This site posed a problem of charge and polarity. It was a stretch of short helices and loops, rich in lysine, arginine and histidine, with an aspartate among them. Such groups are comfortable in water, and a binder that covers them has to replace that water with well-placed hydrogen bonds and countercharges.

The target was a helix-turn-helix domain protein from Rhodobacterales: MKSFQNVQNGRSPNSPEMMDRNMRPSEAASYTGLSESTLAKLRMRHKRDHGPRYIKISGCVIYRRSDLDDWMDQHVVGGAGK

The starting binder was an antibody Fv: VH: QVQLVQSGAEVKKPGSSVKVSCKASGGTEKIYSDSWVRQAPGQGLEWMGSIGSNRGEKNYAQKFQGRVTITADESTSTAYMELSSLRSEDTAVYYCARWNLLAFDHWGQGTLVTVSS VL: DIQMTQSPSSVSASVGDRVTITCRASQGVDNDLNWYQQKPGKAPKLLIYAASSLESGVPSRFSGSGSGTDFTLTISSLQPEDFATYYCQQDYDMFTFGQGTKVEIK

Here is the predicted structure of the unmutated complex.
């Protein structure tokens, strides 16, 4: 079993939230392969329904890796089982 | 290719409401938003609002905020626009238009709404 | 709101003519600018997206250029089916259409 953080905060060690990562827009751009400009346009109100979810705290934009992954999965094209 | 088919023409009195439908058929696209755009007689095109296909996020032009409600029913592939407190200047053809994230590449045939006393 | 101003309001032209329509945005919109054609009694039809990209199935006599605030739609050799009204539309912040340019037979 892999219990990286099973004693911290009383949470399950394999909870998806415990394995997540916060990314600044520059990191998110590198991670997704998109530009920061593209990600910024996807945050605009008329486009963000189809952009990745993000957190805005005190004017700072933060992406969670899990939200970027979920969003990218929605855009898979040409897969078998589709 | 997706086809957008709208409900039929309507004649309404001032102060009432109208609800126009837009049914999508064909097409397999999952990434889009549906907008409503109107055109008064002899006038240009005026965007009213939109609803996204992913999370149902709604956006309205400031001019229509408070009077327009845009909804969608995924089970019937139908979008709706309801405009309340109608006035004679709301007489127009109302189009649904599908936004593919680059442009409005598909349009319904239009629905004439006439508001007269 | 971003205002889009088209020029001219109408143009009278002959088959074979080169027709140029301009569109000016009240603020920069990058290349987030589209062109539509509308014939009487019909819905608009997409011609150009992203300022200069030709929509599939649209004849190559149509072309778009510009960025920022100043944009142009050109019809290199006007055909009988091109008599219509043309609209620009920005998608940089929400959506705004120009007031339209009517192209009619001289």
């Amino acid at each position: 079993m892999k219990s990286f953080q099973n004693v911290q905060n009383g949470r399950s060690p394999n909870s998806p939230e415990m394995m997540d990562r916060n990314m600044r827009p520059s990191e998110a751009a590198s991670y997704t392969g998109l530009s920061e400009s593209t990600l910024a346009k996807l945050r605009m109100r008329h486009k963000r329904d189809h952009g990745p979810r993000y957190i805005k705290i005190s004017g700072c934009v933060i992406y969670r890796r899990s939200d970027l992954d979920d969003w990218m999965d929605q855009h898979v094209v040409g897969g078998a089982g589709k | 290719q997706v086809q957008l088919v709208q409900s039929g023409a309507e004649v309404k009195k001032p102060g009432s409401s109208v609800k126009v439908s837009c049914k999508a058929s064909g097409g397999t696209e999952k990434i889009y938003s549906d907008s409503w755009v109107r055109q008064a007689p002899g006038q240009g095109l005026e965007w009213m609002g939109s609803i996204g296909s992913n999370r149902g996020e709604k956006n309205y032009a400031q001019k229509f905020q408070g009077r327009v409600t845009i909804t969608a029913d995924e089970s019937t592939s139908t979008a709706y626009m309801e405009l309340s407190s109608l006035r004679s200047e709301d007489t127009a053809v109302y189009y649904c238009a599908r936004w593919n994230l680059l442009a409005f590449d598909h349009w319904g045939q239009g629905t004439l709404v006439t508001v007269s006393s | 709101d971003i205002q889009m101003t088209q020029s001219p309001s109408s143009v009278s032209a002959s088959v074979g003519d080169r027709v140029t329509i301009t569109c000016r945005a009240s603020q920069g919109v990058d290349n987030d600018l589209n062109w539509y054609q509308q014939k009487p009694g019909k819905a608009p039809k997409l011609l150009i997206y992203a300022a200069s990209s030709l929509e599939s199935g649209v004849p190559s006599r149509f072309s778009g250029s510009g960025s920022g605030t100043d944009f142009t739609l050109t019809i290199s050799s006007l055909q009988p089916e091109d008599f219509a009204t043309y609209y620009c539309q920005q998608d940089y912040d929400m959506f705004t259409f120009g007031q339209g340019t009517k192209v009619e037979i001289k």

All structures and binding outcomes here came from computational prediction, and none was measured. Numbering runs sequentially along each chain and follows no antibody scheme. Binder residues carry the prefix VH or VL, and residues without a prefix belong to the target. Each mutant was built on, and compared with, the best design so far, called the incumbent.

## VH I31V/L101A

VH I31, in CDR-H1, lay against H50 and H75, and VH L101, in CDR-H3, also leaned on H50. Both were shortened. The mutant looked like a better binder than the start in the prediction and became the incumbent.

VH V31 touched H50 and Q74, while VH A101 only grazed H50. That histidine lost hydrogen bonds to VH Y32 and VH S53, but gained one to VH S33 and packing from VH W99. Less bulk may have let it settle differently, although neither change was tested alone.

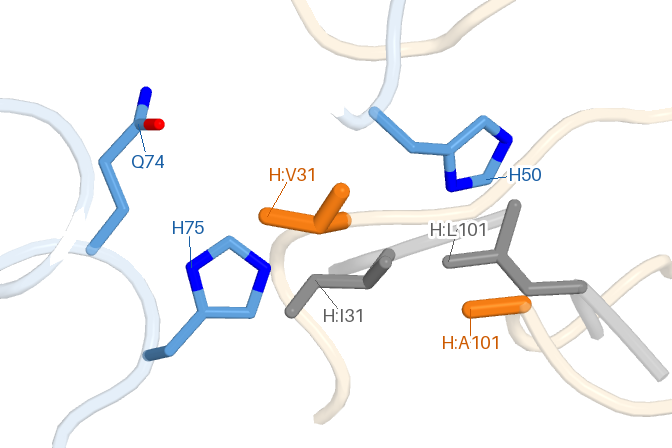
VH I31V/L101A near H50, Q74 and H75, with old side chains in gray, new ones in orange and target residues in blue. These views use one predicted model apiece and draw its polar contacts as dashes; the text follows the consensus of the predictions, so the two can differ.

## VH W99Y

VH W99, in CDR-H3, now rested on H50, and tyrosine replaced it. Predicted affinity increased, and the change was carried forward.

VH Y99 packed against both H50 and K47, while VL D91 gave up its packing and backbone hydrogen bond with K47. The smaller aromatic ring probably fitted better between the histidine and the lysine.

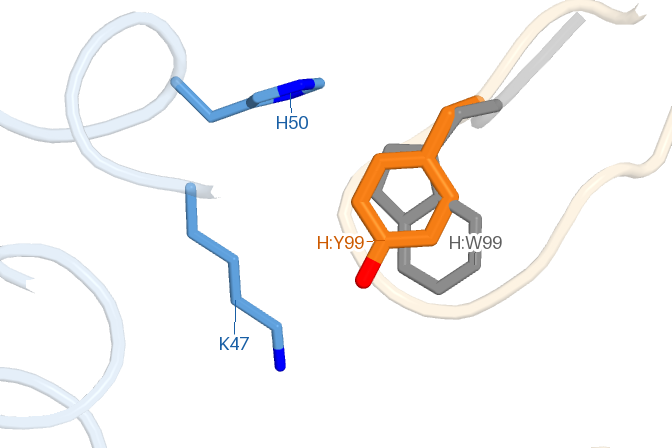
VH W99Y beside K47 and H50.

## VH T28R/N54Q

VH T28, in CDR-H1, just brushed K82. VH N54, in CDR-H2, packed on D49 and hydrogen-bonded to both D49 and Q74. Once both changes were in the sequence, predicted affinity was higher, and this mutant took over as incumbent.

VH R28 still only brushed K82. VH Q54 kept the packing and its backbone hydrogen bond to D49, but lost the bonds to Q74 and to the D49 backbone. These contacts did not explain the gain.

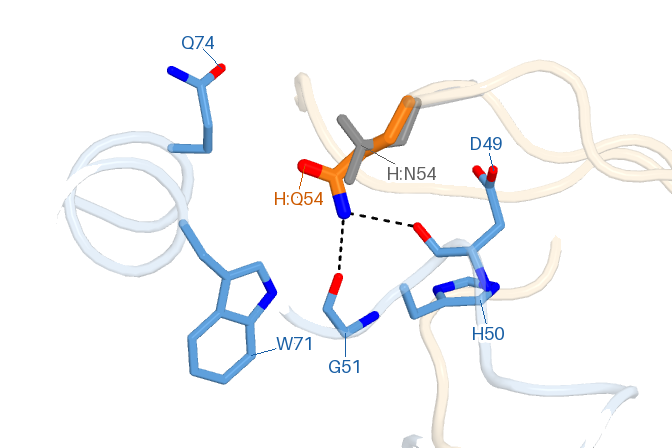
VH N54Q among D49, H50, G51, W71 and Q74.

## VH R55G/N100V

VH R55, in CDR-H2, hydrogen-bonded to the backbone of R48, D49 and G51 and lay against D49 and R53. VH N100, in CDR-H3, had only slight contact with H50. Against the target, the mutant was predicted to perform far worse than the incumbent.

No reliable pose emerged. Arginine can donate to several backbone carbonyls at once, which glycine cannot imitate, but the valine may have been just as costly.

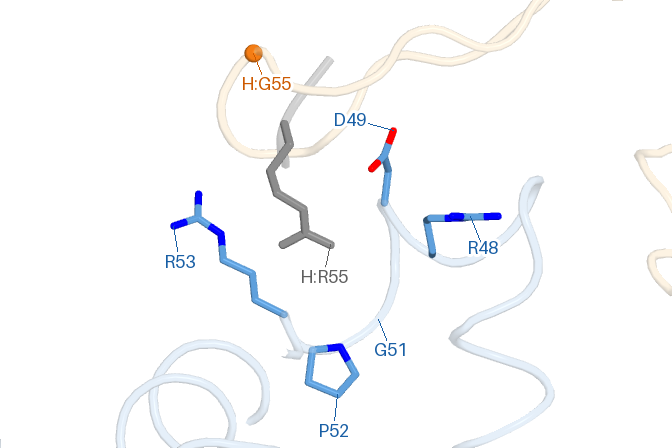
VH R55G with R48, D49, G51, P52 and R53.

## VH N100A

Next VH N100, at the fringe of H50, was changed alone. The mutant looked like a far worse binder in the model.

VH A100 made no lasting target contact. VH A101 slipped off H50, VH S53 lost its backbone bond to D49, and VL D93 left M44. New salt bridges, from VH R55 to D49 and VL D32 to K47, did not compensate. The asparagine may have mattered by shaping CDR-H3.

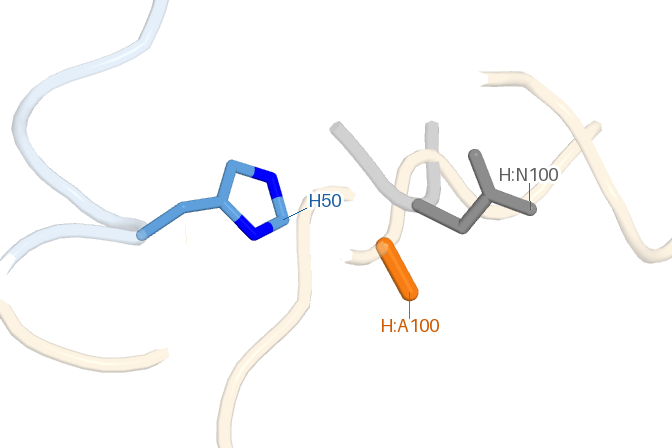
VH N100A near H50.

## VL D30N

VL D30, in CDR-L1, formed a salt bridge with K41, and asparagine removed its charge while preserving its shape. Predicted affinity was roughly maintained, and the incumbent stayed.

VL N30 had no persistent contact with the target. The bridge was apparently dispensable, perhaps because VL D32 also paired with K41.

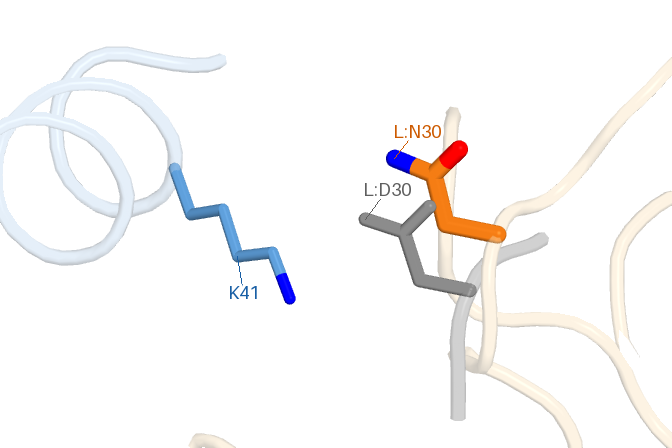
VL D30N near K41.

## VH S33L/S53G

VH S33, in CDR-H1, touched H50 and hydrogen-bonded to it, while VH S53, in CDR-H2, bonded to D49 through its backbone. With both changes in place, computed affinity was much lower.

VH G53 kept the backbone bond, and VH L33 still packed on H50 but could not hydrogen-bond to it. Crowding the histidine while removing its polar partner was a plausible cause, though glycine might also have loosened CDR-H2.

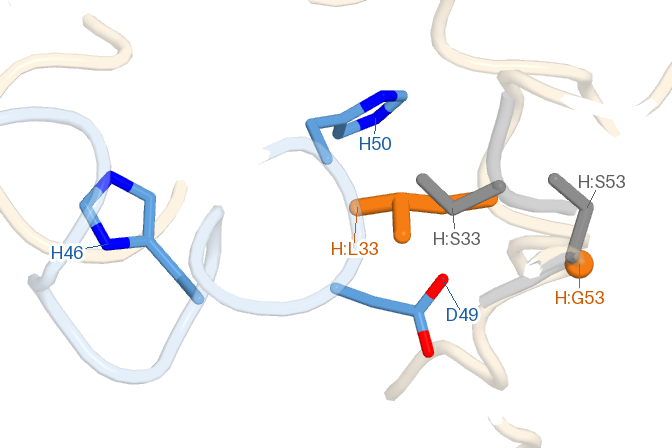
VH S33L/S53G with H46, D49 and H50.

## VH E57F with VL D32Y

VH E57, in CDR-H2, made a salt bridge with R48, packed on R48 and D49, and gave D49 a backbone hydrogen bond. VL D32, in CDR-L1, paired with K41. The doubly aromatic form performed far worse than the incumbent in the prediction.

The complex could not be placed with confidence. Removing two countercharges from a basic site was a likely cause, but their separate contributions remained unknown.

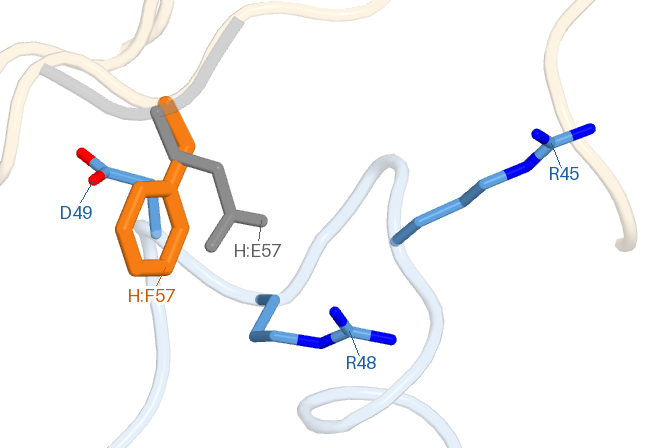
VH E57F near R45, R48 and D49.

## VH R55L/G56P

VH R55 bonded to the target backbone at R48, D49 and G51, and both it and VH G56 offered backbone hydrogen bonds to D49. The modelled mutant looked like a much poorer binder.

VH L55 retained only its backbone bond, and VH P56 lost steady contact. The pose shifted, separating VH V31 from H50 and H75 and breaking the bond from VH S33 to H50. Proline has no amide hydrogen and leucine no side-chain donor, so both probably weakened the grip around D49.

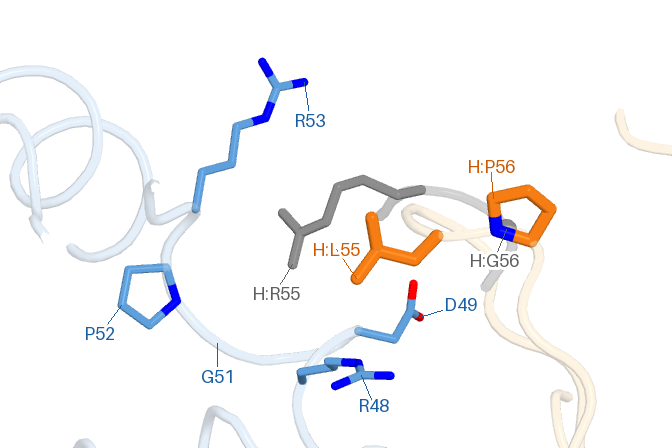
VH R55L/G56P with R48, D49, G51, P52 and R53.

## VH G52S with VL D93E

VH G52, in CDR-H2, was barely in reach of D49, and VL D93, in CDR-L3, lay against M44. Each grew slightly. Predicted affinity decreased sharply.

There was no trustworthy pose to inspect. The space beside D49 may have admitted no side chain, but the longer acid could also have been responsible.

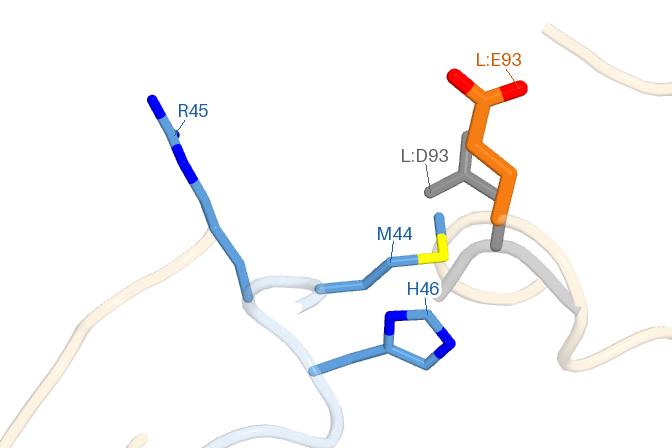
VL D93E near M44, R45 and H46.

## VH R28T

VH R28, which only skimmed K82, was returned to the original threonine. Once this reversion was in the sequence, expected affinity was lower.

VH T28 held no steady contact, and VH E57 lost its backbone bond to D49. The comparison showed that the model preferred arginine here, although its faint contact with another positive residue offered no explanation.

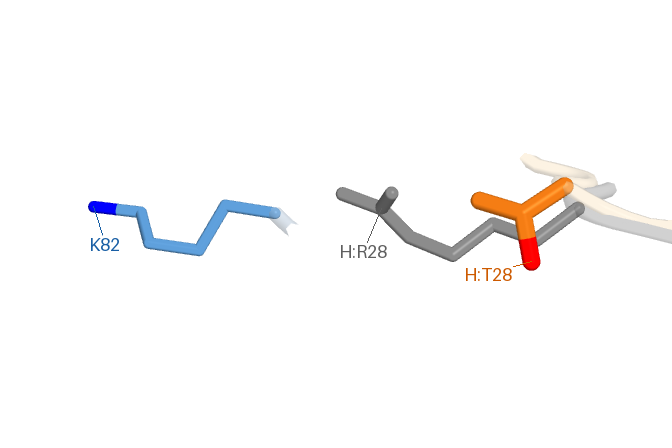
VH R28T near K82.

## VH Q54R with VL D93E

VH Q54 packed on D49 and bonded to it through the backbone, and VL D93 rested on M44. This form was predicted to perform far worse than the incumbent.

VH R54 added hydrogen bonds to the backbone of D49 and G51, but VH G56 and VH E57 lost their backbone bonds to D49. VL E93 left M44 and merely grazed H46. The new bonds may have come at the expense of the loop's fit. VL D93E had now appeared in two unfavorable pairs, which made it suspect without isolating it.

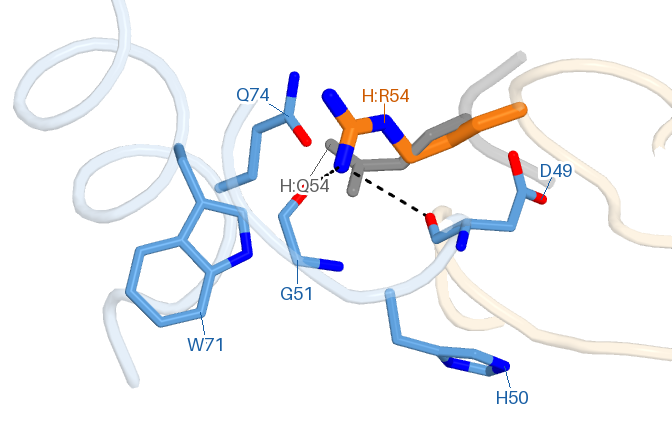
VH Q54R among D49, H50, G51, W71 and Q74.

## VH Y99F with VL M94D

VH Y99 lay against K47 and H50. VL M94, in CDR-L3, packed on R45 and made a backbone hydrogen bond to H46. In the prediction, the mutant looked like neither a better nor a worse binder, and it was not kept.

VH F99 preserved both contacts, suggesting that the ring mattered more than the hydroxyl. VL D94 scarcely reached H46, but VL Y92 gained a backbone bond to H46 and VL D91 gained one to K47. These may have offset the loss, or the two changes may have cancelled.

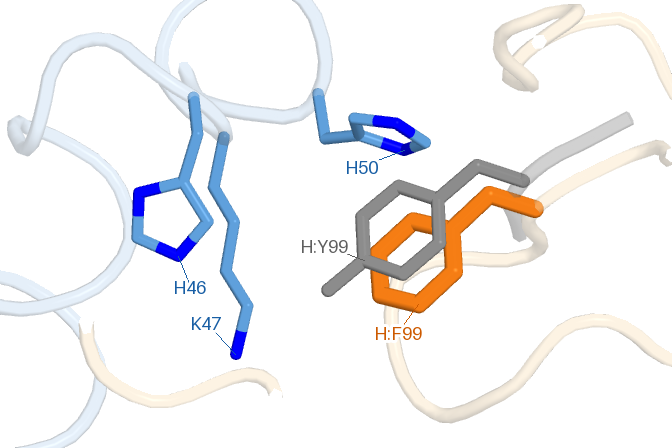
VH Y99F with H46, K47 and H50.

## VH K30L

VH K30, in CDR-H1, made only glancing contact with Q74. When leucine replaced it, predicted affinity decreased greatly.

VH L30 had no steady target contact. Its neighbor VH V31 came away from H50 and H75, and VH S33 lost its hydrogen bond to H50. The lysine seemed to help position CDR-H1, though its own contacts did not show how.

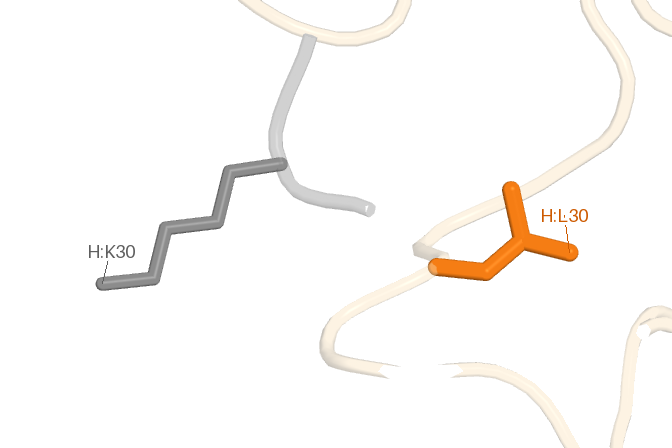
VH K30L, with the old binder laid onto the new pose and no target residue close enough to draw.

## VH N100R with VL D32G

VH N100 sat at the edge of H50, and VL D32 formed a salt bridge with K41. With both changes made, predicted affinity was far lower.

No dependable pose was found. Adding a cation and deleting an anion may have been unfavorable against so basic a surface. Alanine had already shown, however, that losing VH N100 could be costly without any change of charge.

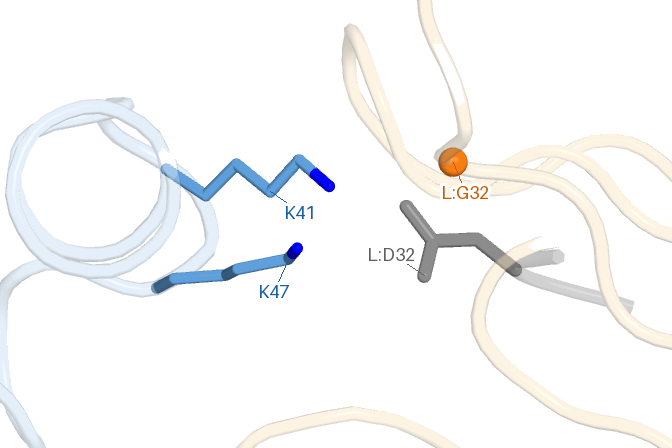
VL D32G near K41 and K47.

## VH G52Y/E57D

VH G52 lay just within reach of D49, while VH E57 paired with R48 and contacted D49. Against the target, the modelled mutant performed far worse than the incumbent.

Its placement was too uncertain to read contacts from. Tyrosine may have crowded D49, and aspartate, though still negative, may have been too short to reach R48.

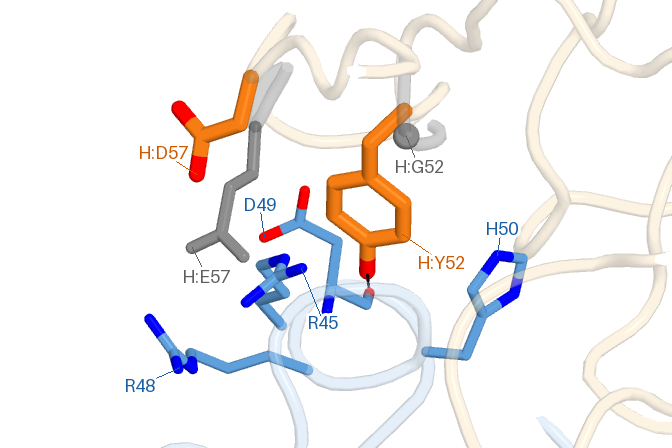
VH G52Y/E57D with R45, R48, D49 and H50.

## VH R28P/S53A

VH R28 brushed K82, and VH S53 gave a backbone hydrogen bond to D49. The mutant looked like a much weaker binder in the prediction.

VH P28 made no steady contact. VH A53 kept its backbone bond, but VH G56 and VH E57 lost theirs to D49, and VH S33 no longer packed on H50. Losing the arginine had already been unfavorable. Proline's rigidity or the missing serine hydroxyl may have added to the cost.

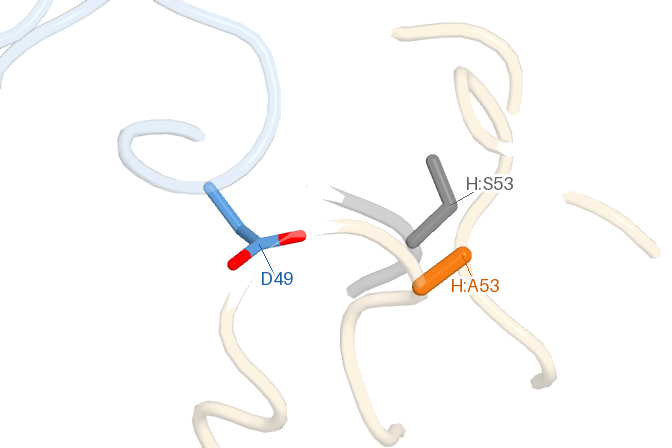
VH S53A beside D49.

## VH K30N/Y99L

VH K30 barely met Q74, and VH Y99 packed against K47 and H50. Computed affinity decreased steeply.

The pose moved. VH L99 touched H50 but not K47, and VH N30 had no lasting contact. As with VH K30L, VH V31 left H50 and H75, and VH S33 lost its bond to H50. That repeated pattern pointed toward the missing lysine, although losing the aromatic ring may have contributed.

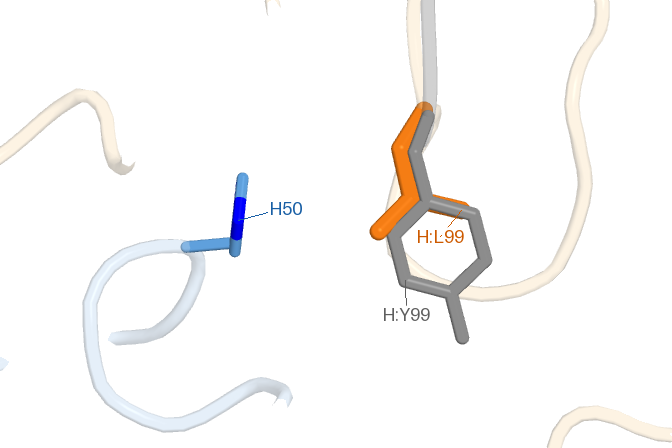
VH Y99L near H50, with the old binder laid onto the new pose.

## What the target wanted

The best design overall was the third mutant, carrying VH T28R/I31V/N54Q/W99Y/L101A and an unchanged VL. It was predicted to bind far better than the start, with a confidently modelled interface.

Its sequence was: VH: QVQLVQSGAEVKKPGSSVKVSCKASGGREKVYSDSWVRQAPGQGLEWMGSIGSQRGEKNYAQKFQGRVTITADESTSTAYMELSSLRSEDTAVYYCARYNALAFDHWGQGTLVTVSS VL: DIQMTQSPSSVSASVGDRVTITCRASQGVDNDLNWYQQKPGKAPKLLIYAASSLESGVPSRFSGSGSGTDFTLTISSLQPEDFATYYCQQDYDMFTFGQGTKVEIK

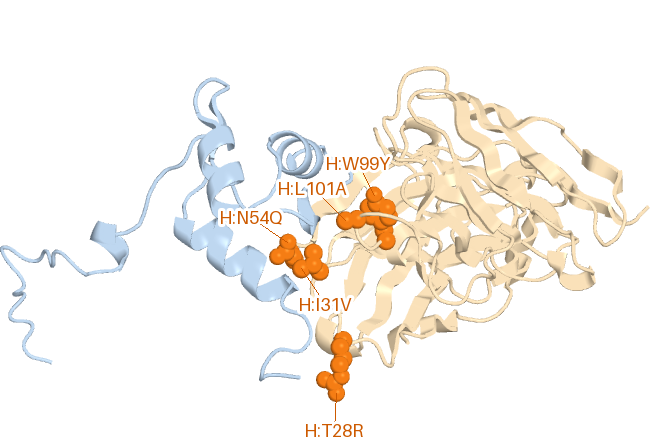
The final complex, with the target in pale blue, the binder in pale orange and side chains that differ from the start as orange spheres.

The predictions favored an interface centered on D49 and H50. The backbone of VH 53 to 57 cradled D49, with VH R55 bonding to the target backbone and VH E57 pairing with R48. Around H50, they favored compact side chains at VH 31 and VH 101, tested together, a small hydrogen-bonding serine at VH 33, and a single aromatic ring at VH 99 that also reached K47.

VL supplied acids for the lysines, with VL D32 facing K41 and VL D91 facing K47, while CDR-L3 covered M44, R45 and H46. The charge on VL D30 appeared optional.

The predictions also favored keeping VH R28, VH K30 and VH N100, each of which mattered in a single change despite hardly touching the target. On the weaker evidence of paired changes, they argued against a side chain at VH 52, proline in the D49-binding loop, loss of VH R55 or VH S53, replacement of VH E57 or VL D32, and lengthening VL D93. Extra salt bridges did not rescue mutants that disturbed the fit around D49 and H50.